# Nanobody substitutions against PqqD

The target is coenzyme PQQ synthesis protein D (PqqD) from Intrasporangiaceae.

Target sequence: MKVQRWEATDELLRDGEAAILIRGNVVRLTELSTVIYLLTDRAIDVRDLADQLESRFGVPTDDSTLRKTNDAVAELIRYGILRRA

Starting nanobody, numbered sequentially along the chain: QVQLQESGGGLVQAGGSLRLSCAASGRTISNYDVGWFRQAPGKEREFVATVGAGGSITVYADFVKGRFTLSRDNAKNMVYLQMNSLKPEDTAVYYCGAERPSRTFYRLGGFDYWGQGTQVTVSS

This is the structural model for those sequences.
Amino acid sequence: MKVQRWEATDELLRDGEAAILIRGNVVRLTELSTVIYLLTDRAIDVRDLADQLESRFGVPTDDSTLRKTNDAVAELIRYGILRRA
Amino acid sequence: QVQLQESGGGLVQAGGSLRLSCAASGRTISNYDVGWFRQAPGKEREFVATVGAGGSITVYADFVKGRFTLSRDNAKNMVYLQMNSLKPEDTAVYYCGAERPSRTFYRLGGFDYWGQGTQVTVSS
Repeated sequence: MKVQRWEATDELLRDGEAAILIRGNVVRLTELSTVIYLLTDRAIDVRDLADQLESRFGVPTDDSTLRKTNDAVAELIRYGILRRA
Repeated sequence: QVQLQESGGGLVQAGGSLRLSCAASGRTISNYDVGWFRQAPGKEREFVATVGAGGSITVYADFVKGRFTLSRDNAKNMVYLQMNSLKPEDTAVYYCGAERPSRTFYRLGGFDYWGQGTQVTVSS
């Protein structure tokens, strides 16, 4: 599955966390979700996304990198931040 | 079944602060989207803020302008709305709500479970 972010009206990045303006709402992202947002400027396969996240944050000790990535992506799609591409 | 009860409303002067609390019972809200709507007299209920079940995202309506902060304490099964720099136009009944996440688009129009509301009145 490939995913890509929707274009924001404006973005602010502070201490590794983004605040973005999308469709009249202010959306605040965690550090992990912010990196996902930055890496999805162009369409990317979720498996490749997970590999890049693992490189930056390390391997989770209590979960798979791919499963955590899929869960975060699903939430961001549900909130209209990402889309399937 | 989730049951929700708001508290913390009241009368406050413009520029003041209030902290609204929402106590959940029946089930833990740790796997729910939770948030706040408000309704002023003669107006439709409007979205204020929501925090996602997965902890990845918090969304605020544009009119909030950084004045409100939504938080949750899953251990206490509580949701909070810290409201600062209050204005007379913030006068409304504030409702907390909860919704099970779905794999479809987030609904800004409502929740599956609602509290009974708490009145916030901001005098000039």

Every structure and outcome here is a computed prediction, and none has been measured.

## Step 1: G to K at position 54

Lysine presumably makes the binder far inferior to the template, the best design so far. G54 in CDR2 hydrogen-bonds through its backbone to target E75. Although lysine might seem to suit that acidic neighbor, the variant has no reliable placement, and the contacts do not explain why.

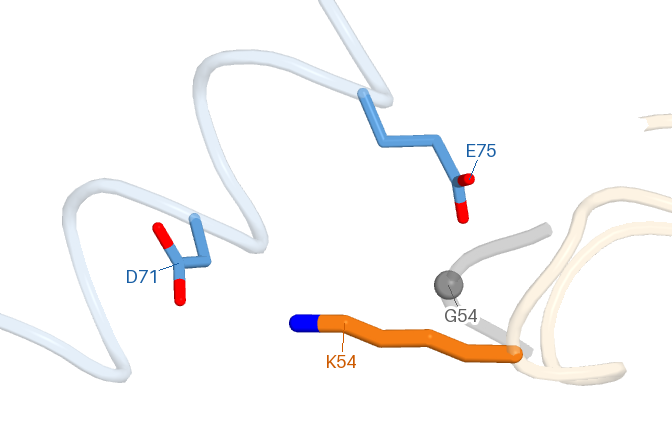
G to K at position 54, overlaid on the earlier pose near target D71 and E75, with the old side chain gray, the new one orange and target residues blue. Only one of the repeated predictions is pictured each time, with dashes for its possible hydrogen bonds; only those that persist from model to model count as bonds in the text.

## Step 2: G to P at position 55

Predicted target engagement falls far below the template's. G55 in CDR2 only grazes target T30 and E75, yet the proline variant cannot be placed with confidence. The loop may need a backbone shape that glycine permits and proline's ring forbids.

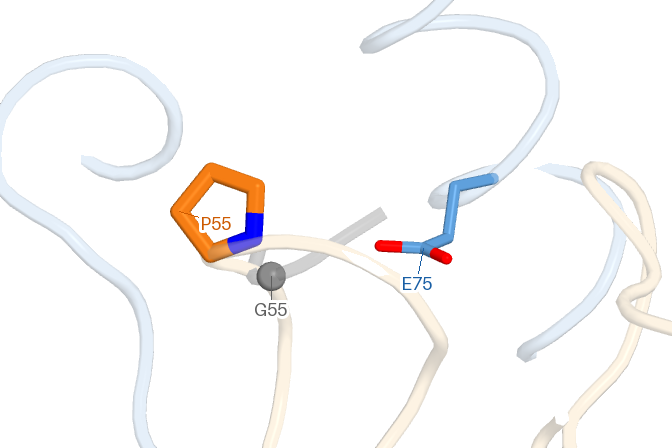
G to P at position 55, overlaid on the earlier pose near target E75.

## Step 3: G to L at position 54

The computed verdict is beneficial, and this variant becomes the template. L54 keeps the backbone hydrogen bond to target E75 and adds side-chain contact with D71 and E75, although binder D62 loses its backbone bond to target G24. Since lysine fared badly, this helical surface seems to favor nonpolar cover over a complementary charge.

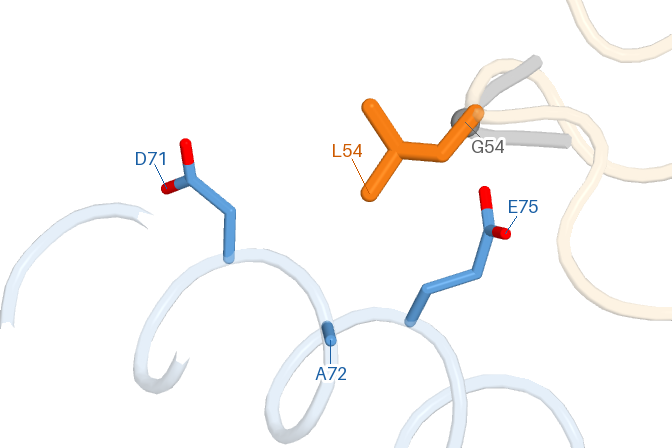
G to L at position 54, with target D71, A72 and E75.

## Step 4: V to Q at position 59

Carrying glutamine, the binder is predicted to interact far more weakly than the template. V59 in CDR2 rests against target N25, V27 and Y79, whereas the variant finds no dependable pose. A longer, polar side chain probably suits this largely nonpolar patch poorly.

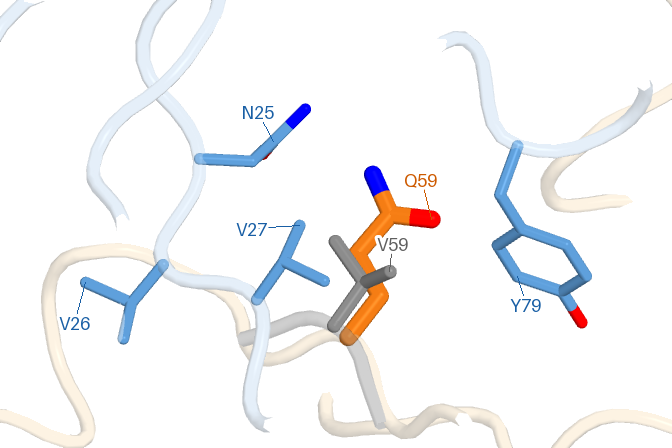
V to Q at position 59, with target N25, V26, V27 and Y79.

## Step 5: G to W at position 52

Predicted affinity declines steeply from the template. G52 in CDR2 lies just within reach of target E75 and Y79, and with tryptophan the binding mode becomes uncertain. There is probably no room for a large ring.

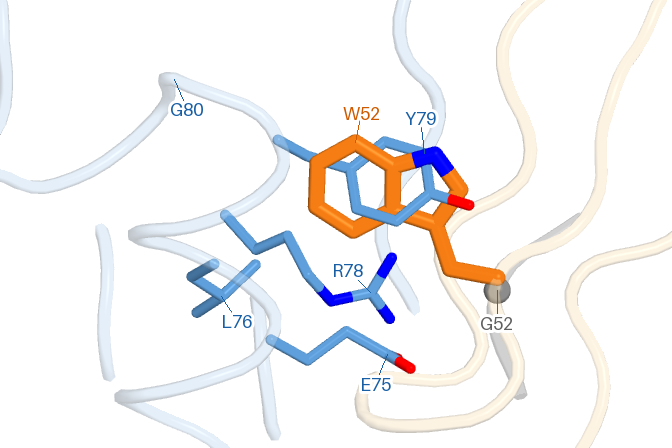
G to W at position 52, overlaid on the earlier pose near target E75, R78 and Y79.

## Step 6: V to N at position 59

This variant is probably much looser than the template. Valine's contacts with target N25, V27 and Y79 again give way to an unreliable pose. Asparagine is shorter than glutamine, which suggests that length alone is not the difficulty.

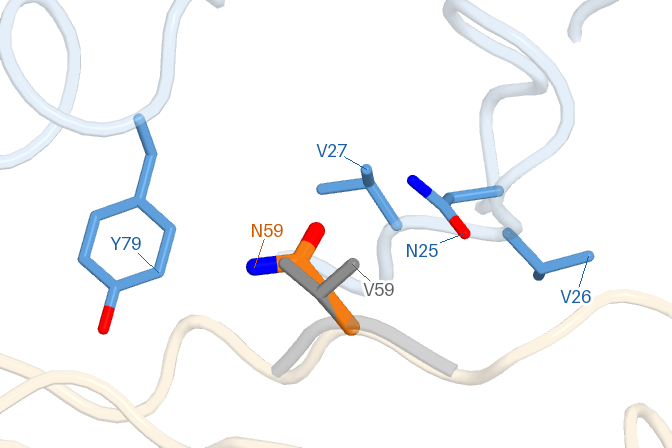
V to N at position 59, overlaid on the earlier pose near target N25, V27 and Y79.

## Step 7: V to T at position 59

Threonine presumably leaves the binder far inferior to the template. T59 still meets target N25 and V27 but loses Y79. Binder I57 also loses target L76, and binder Y106 its backbone bond to target R78. Threonine has nearly valine's shape, with a hydroxyl replacing a methyl, so polarity is the likely cost.

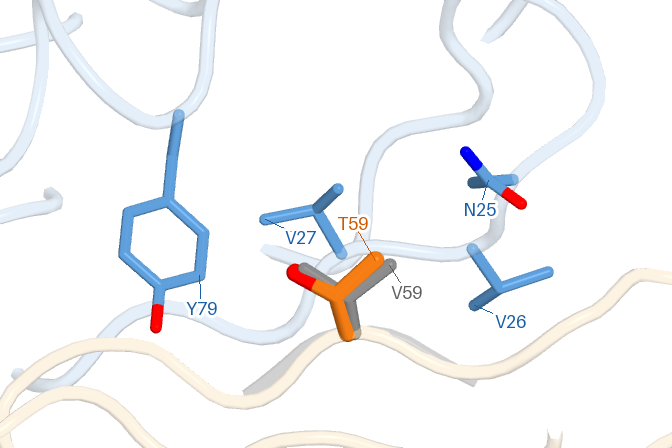
V to T at position 59, with target N25, V27 and Y79.

## Step 8: F to P at position 105

Modelled engagement improves on the template, and the substitution is carried forward. F105 in CDR3 only skims target I77, R78 and G80, while P105 sits against R78 and Y79. The compact ring may fit more closely and stiffen the loop, outweighing the loss of binder Y106's backbone bond to target R78.

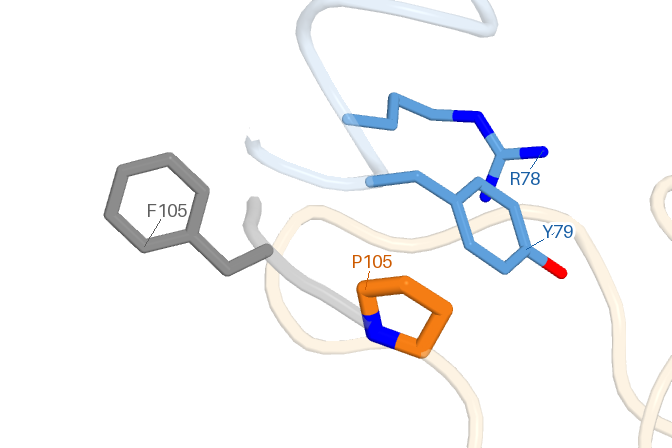
F to P at position 105, with target R78 and Y79 and the old binder overlaid on the new pose.

## Step 9: D to Y at position 33

The prediction is strongly detrimental. Binder D33 in CDR1, despite lying near the like charge of target E75, forms a salt bridge with R78 and both touches and hydrogen-bonds to Y79. The tyrosine variant has no trustworthy pose, plausibly because a bulky, neutral ring cannot reproduce that pairing.

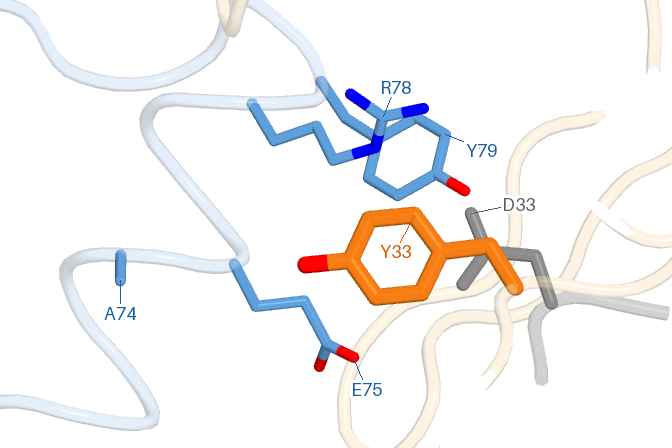
D to Y at position 33, with target E75, R78 and Y79.

## Step 10: Y to R at position 106

With arginine, the predicted interaction about matches the template's, so tyrosine stays. Y106 in CDR3 leans on target Y79. R106 keeps that contact and adds packing and a backbone hydrogen bond with target R78, but brings two positive charges together. The gains and the repulsion may cancel.

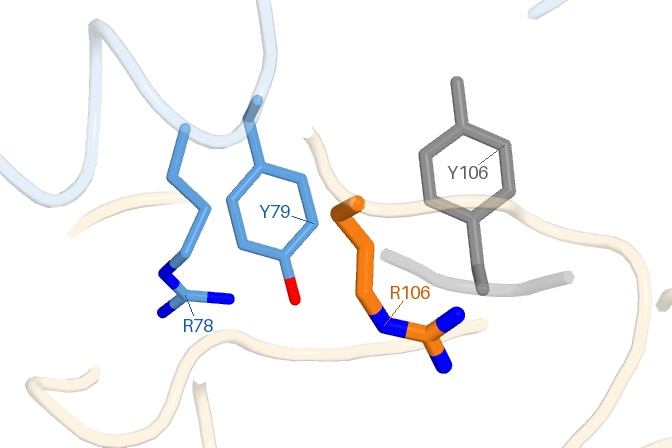
Y to R at position 106, with target R78 and Y79 and the old binder overlaid on the new pose.

## Step 11: S to G at position 56

Computed affinity rises above the template's, and glycine is adopted. In CDR2, G56 gives up serine's side-chain hydrogen bond to target E75 but keeps the backbone bonds to T30, S33 and E75. The contacts alone do not explain the gain, though glycine may let the loop adopt this shape with less strain.

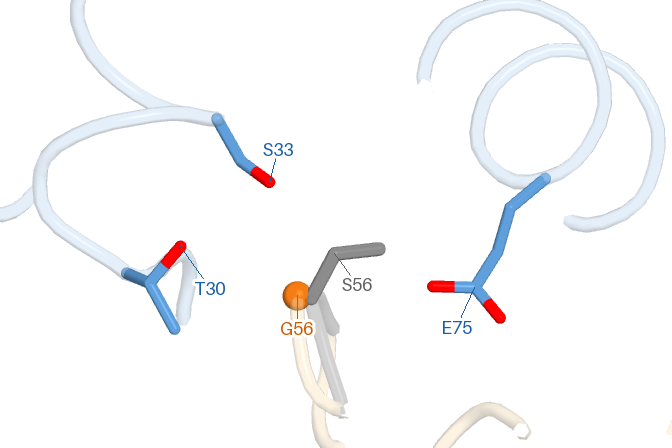
S to G at position 56, with target T30, S33 and E75.

## Step 12: G to F at position 52

Binding is probably far looser than the template's. Glycine's slight contact with target E75 and Y79 disappears, F52 finds no lasting partner, and the pose shifts. Binder D33 loses its hydrogen bond and packing with target Y79 and moves away from E75. As with tryptophan, bulk seems to prevent the binder from seating.

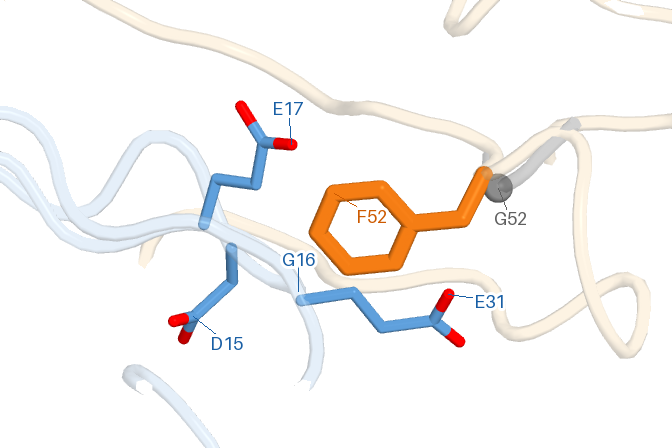
F replacing G at position 52, with target D15, G16, E17 and E31 and the old binder overlaid on the new pose.

## Step 13: N to T at position 31

Threonine presumably leaves binding on par with the template, which is retained. Neither residue at this CDR1 position makes persistent contact with the target, so little is at stake.

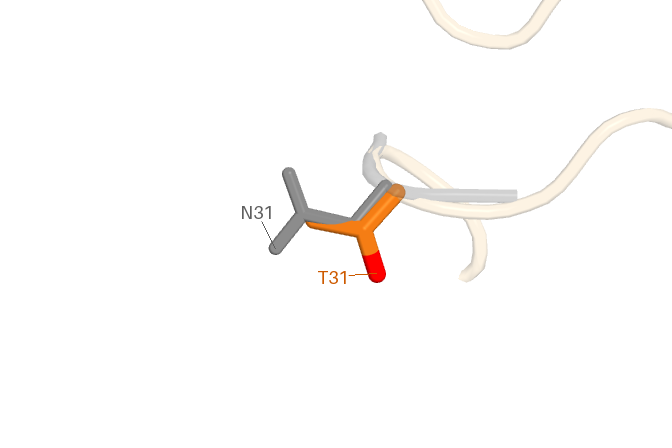
N to T at position 31, with no target residue near enough to draw.

## Step 14: A to Y at position 53

Predicted engagement is comparable to the template's, and alanine stays. Both residues hydrogen-bond to target E75 through the CDR2 backbone. The ring is accommodated but adds no steady contact.

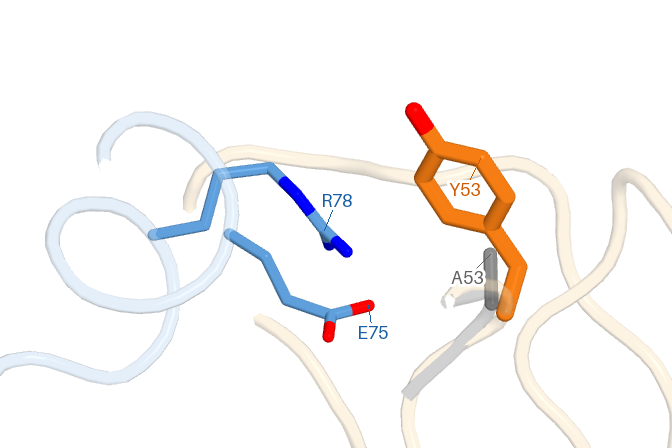
A to Y at position 53, with target E75 and R78.

## Step 15: T to L at position 58

The substitution is computed to be inconsequential and is not kept. L58 preserves threonine's backbone pairing with target R28, while binder G56 trades a backbone bond to target E75 for another to T30. This CDR2 position appears to work mainly through its main chain.

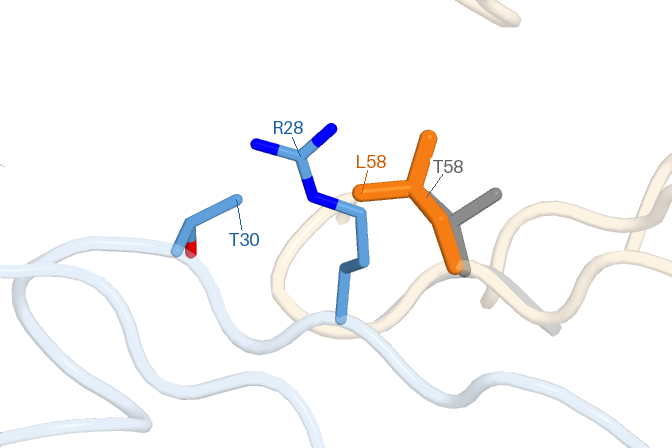
T to L at position 58, with target R28 and T30.

## Step 16: V to T at position 59

On the current template, threonine again gives a far weaker predicted interaction. T59 retains target N25 and V27 but not Y79. Binder D33 also loses packing with Y79, and binder G56 loses backbone bonds to target T30 and S33. New contacts, from binder F47 to target N25 and from the binder's G55 and I57 backbones to target E75, apparently do not compensate.

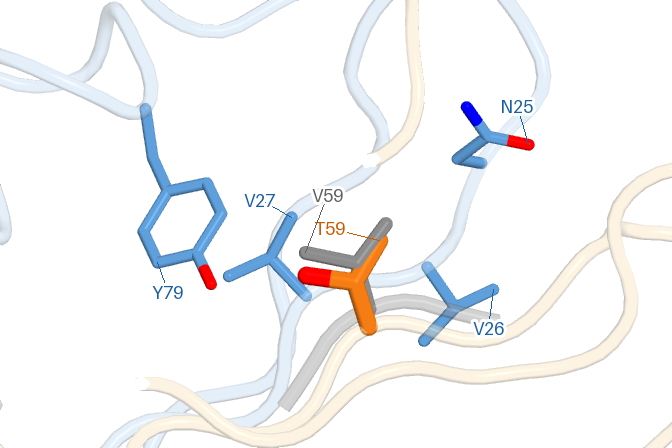
V to T at position 59, with target N25, V26, V27 and Y79.

## The final design

The best design combines G to L at position 54, S to G at position 56 and F to P at position 105. It is predicted to bind far better than the starting nanobody, with a confidently modelled interface.

Final sequence: QVQLQESGGGLVQAGGSLRLSCAASGRTISNYDVGWFRQAPGKEREFVATVGALGGITVYADFVKGRFTLSRDNAKNMVYLQMNSLKPEDTAVYYCGAERPSRTPYRLGGFDYWGQGTQVTVSS

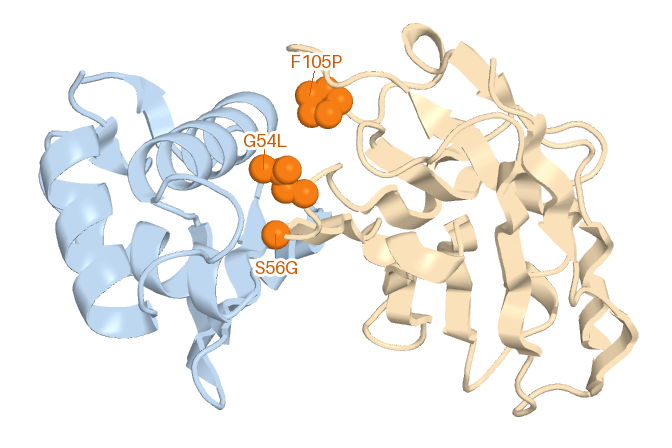
The final complex, with the target pale blue, the binder pale orange and the substituted side chains as orange spheres.

## What PqqD wants from a binder

The predictions favor a binder that pairs its backbone with the target's strand and adjoining loop while covering the helix around E75, R78 and Y79. Binder G56, T58 and Y60 supply the pairing, to target T30, R28 and V26 respectively.

Nonpolar side chains are favored alongside. Binder I57, never varied, lies among target V27, L29, L76, Y79 and I81. Valine at binder position 59 reaches target Y79, leucine at 54 covers D71 and E75, and proline at 105 meets R78 and Y79. Aspartate at binder position 33 provides the charge partner for target R78, and glycine is preferred at 52, 55 and 56.

The predictions argue against polar residues at binder position 59, large rings at 52, lysine at 54, proline at 55 and tyrosine at 33. Positions 31, 53, 58 and 106 each tolerate the one substitution tried, without predicted gain.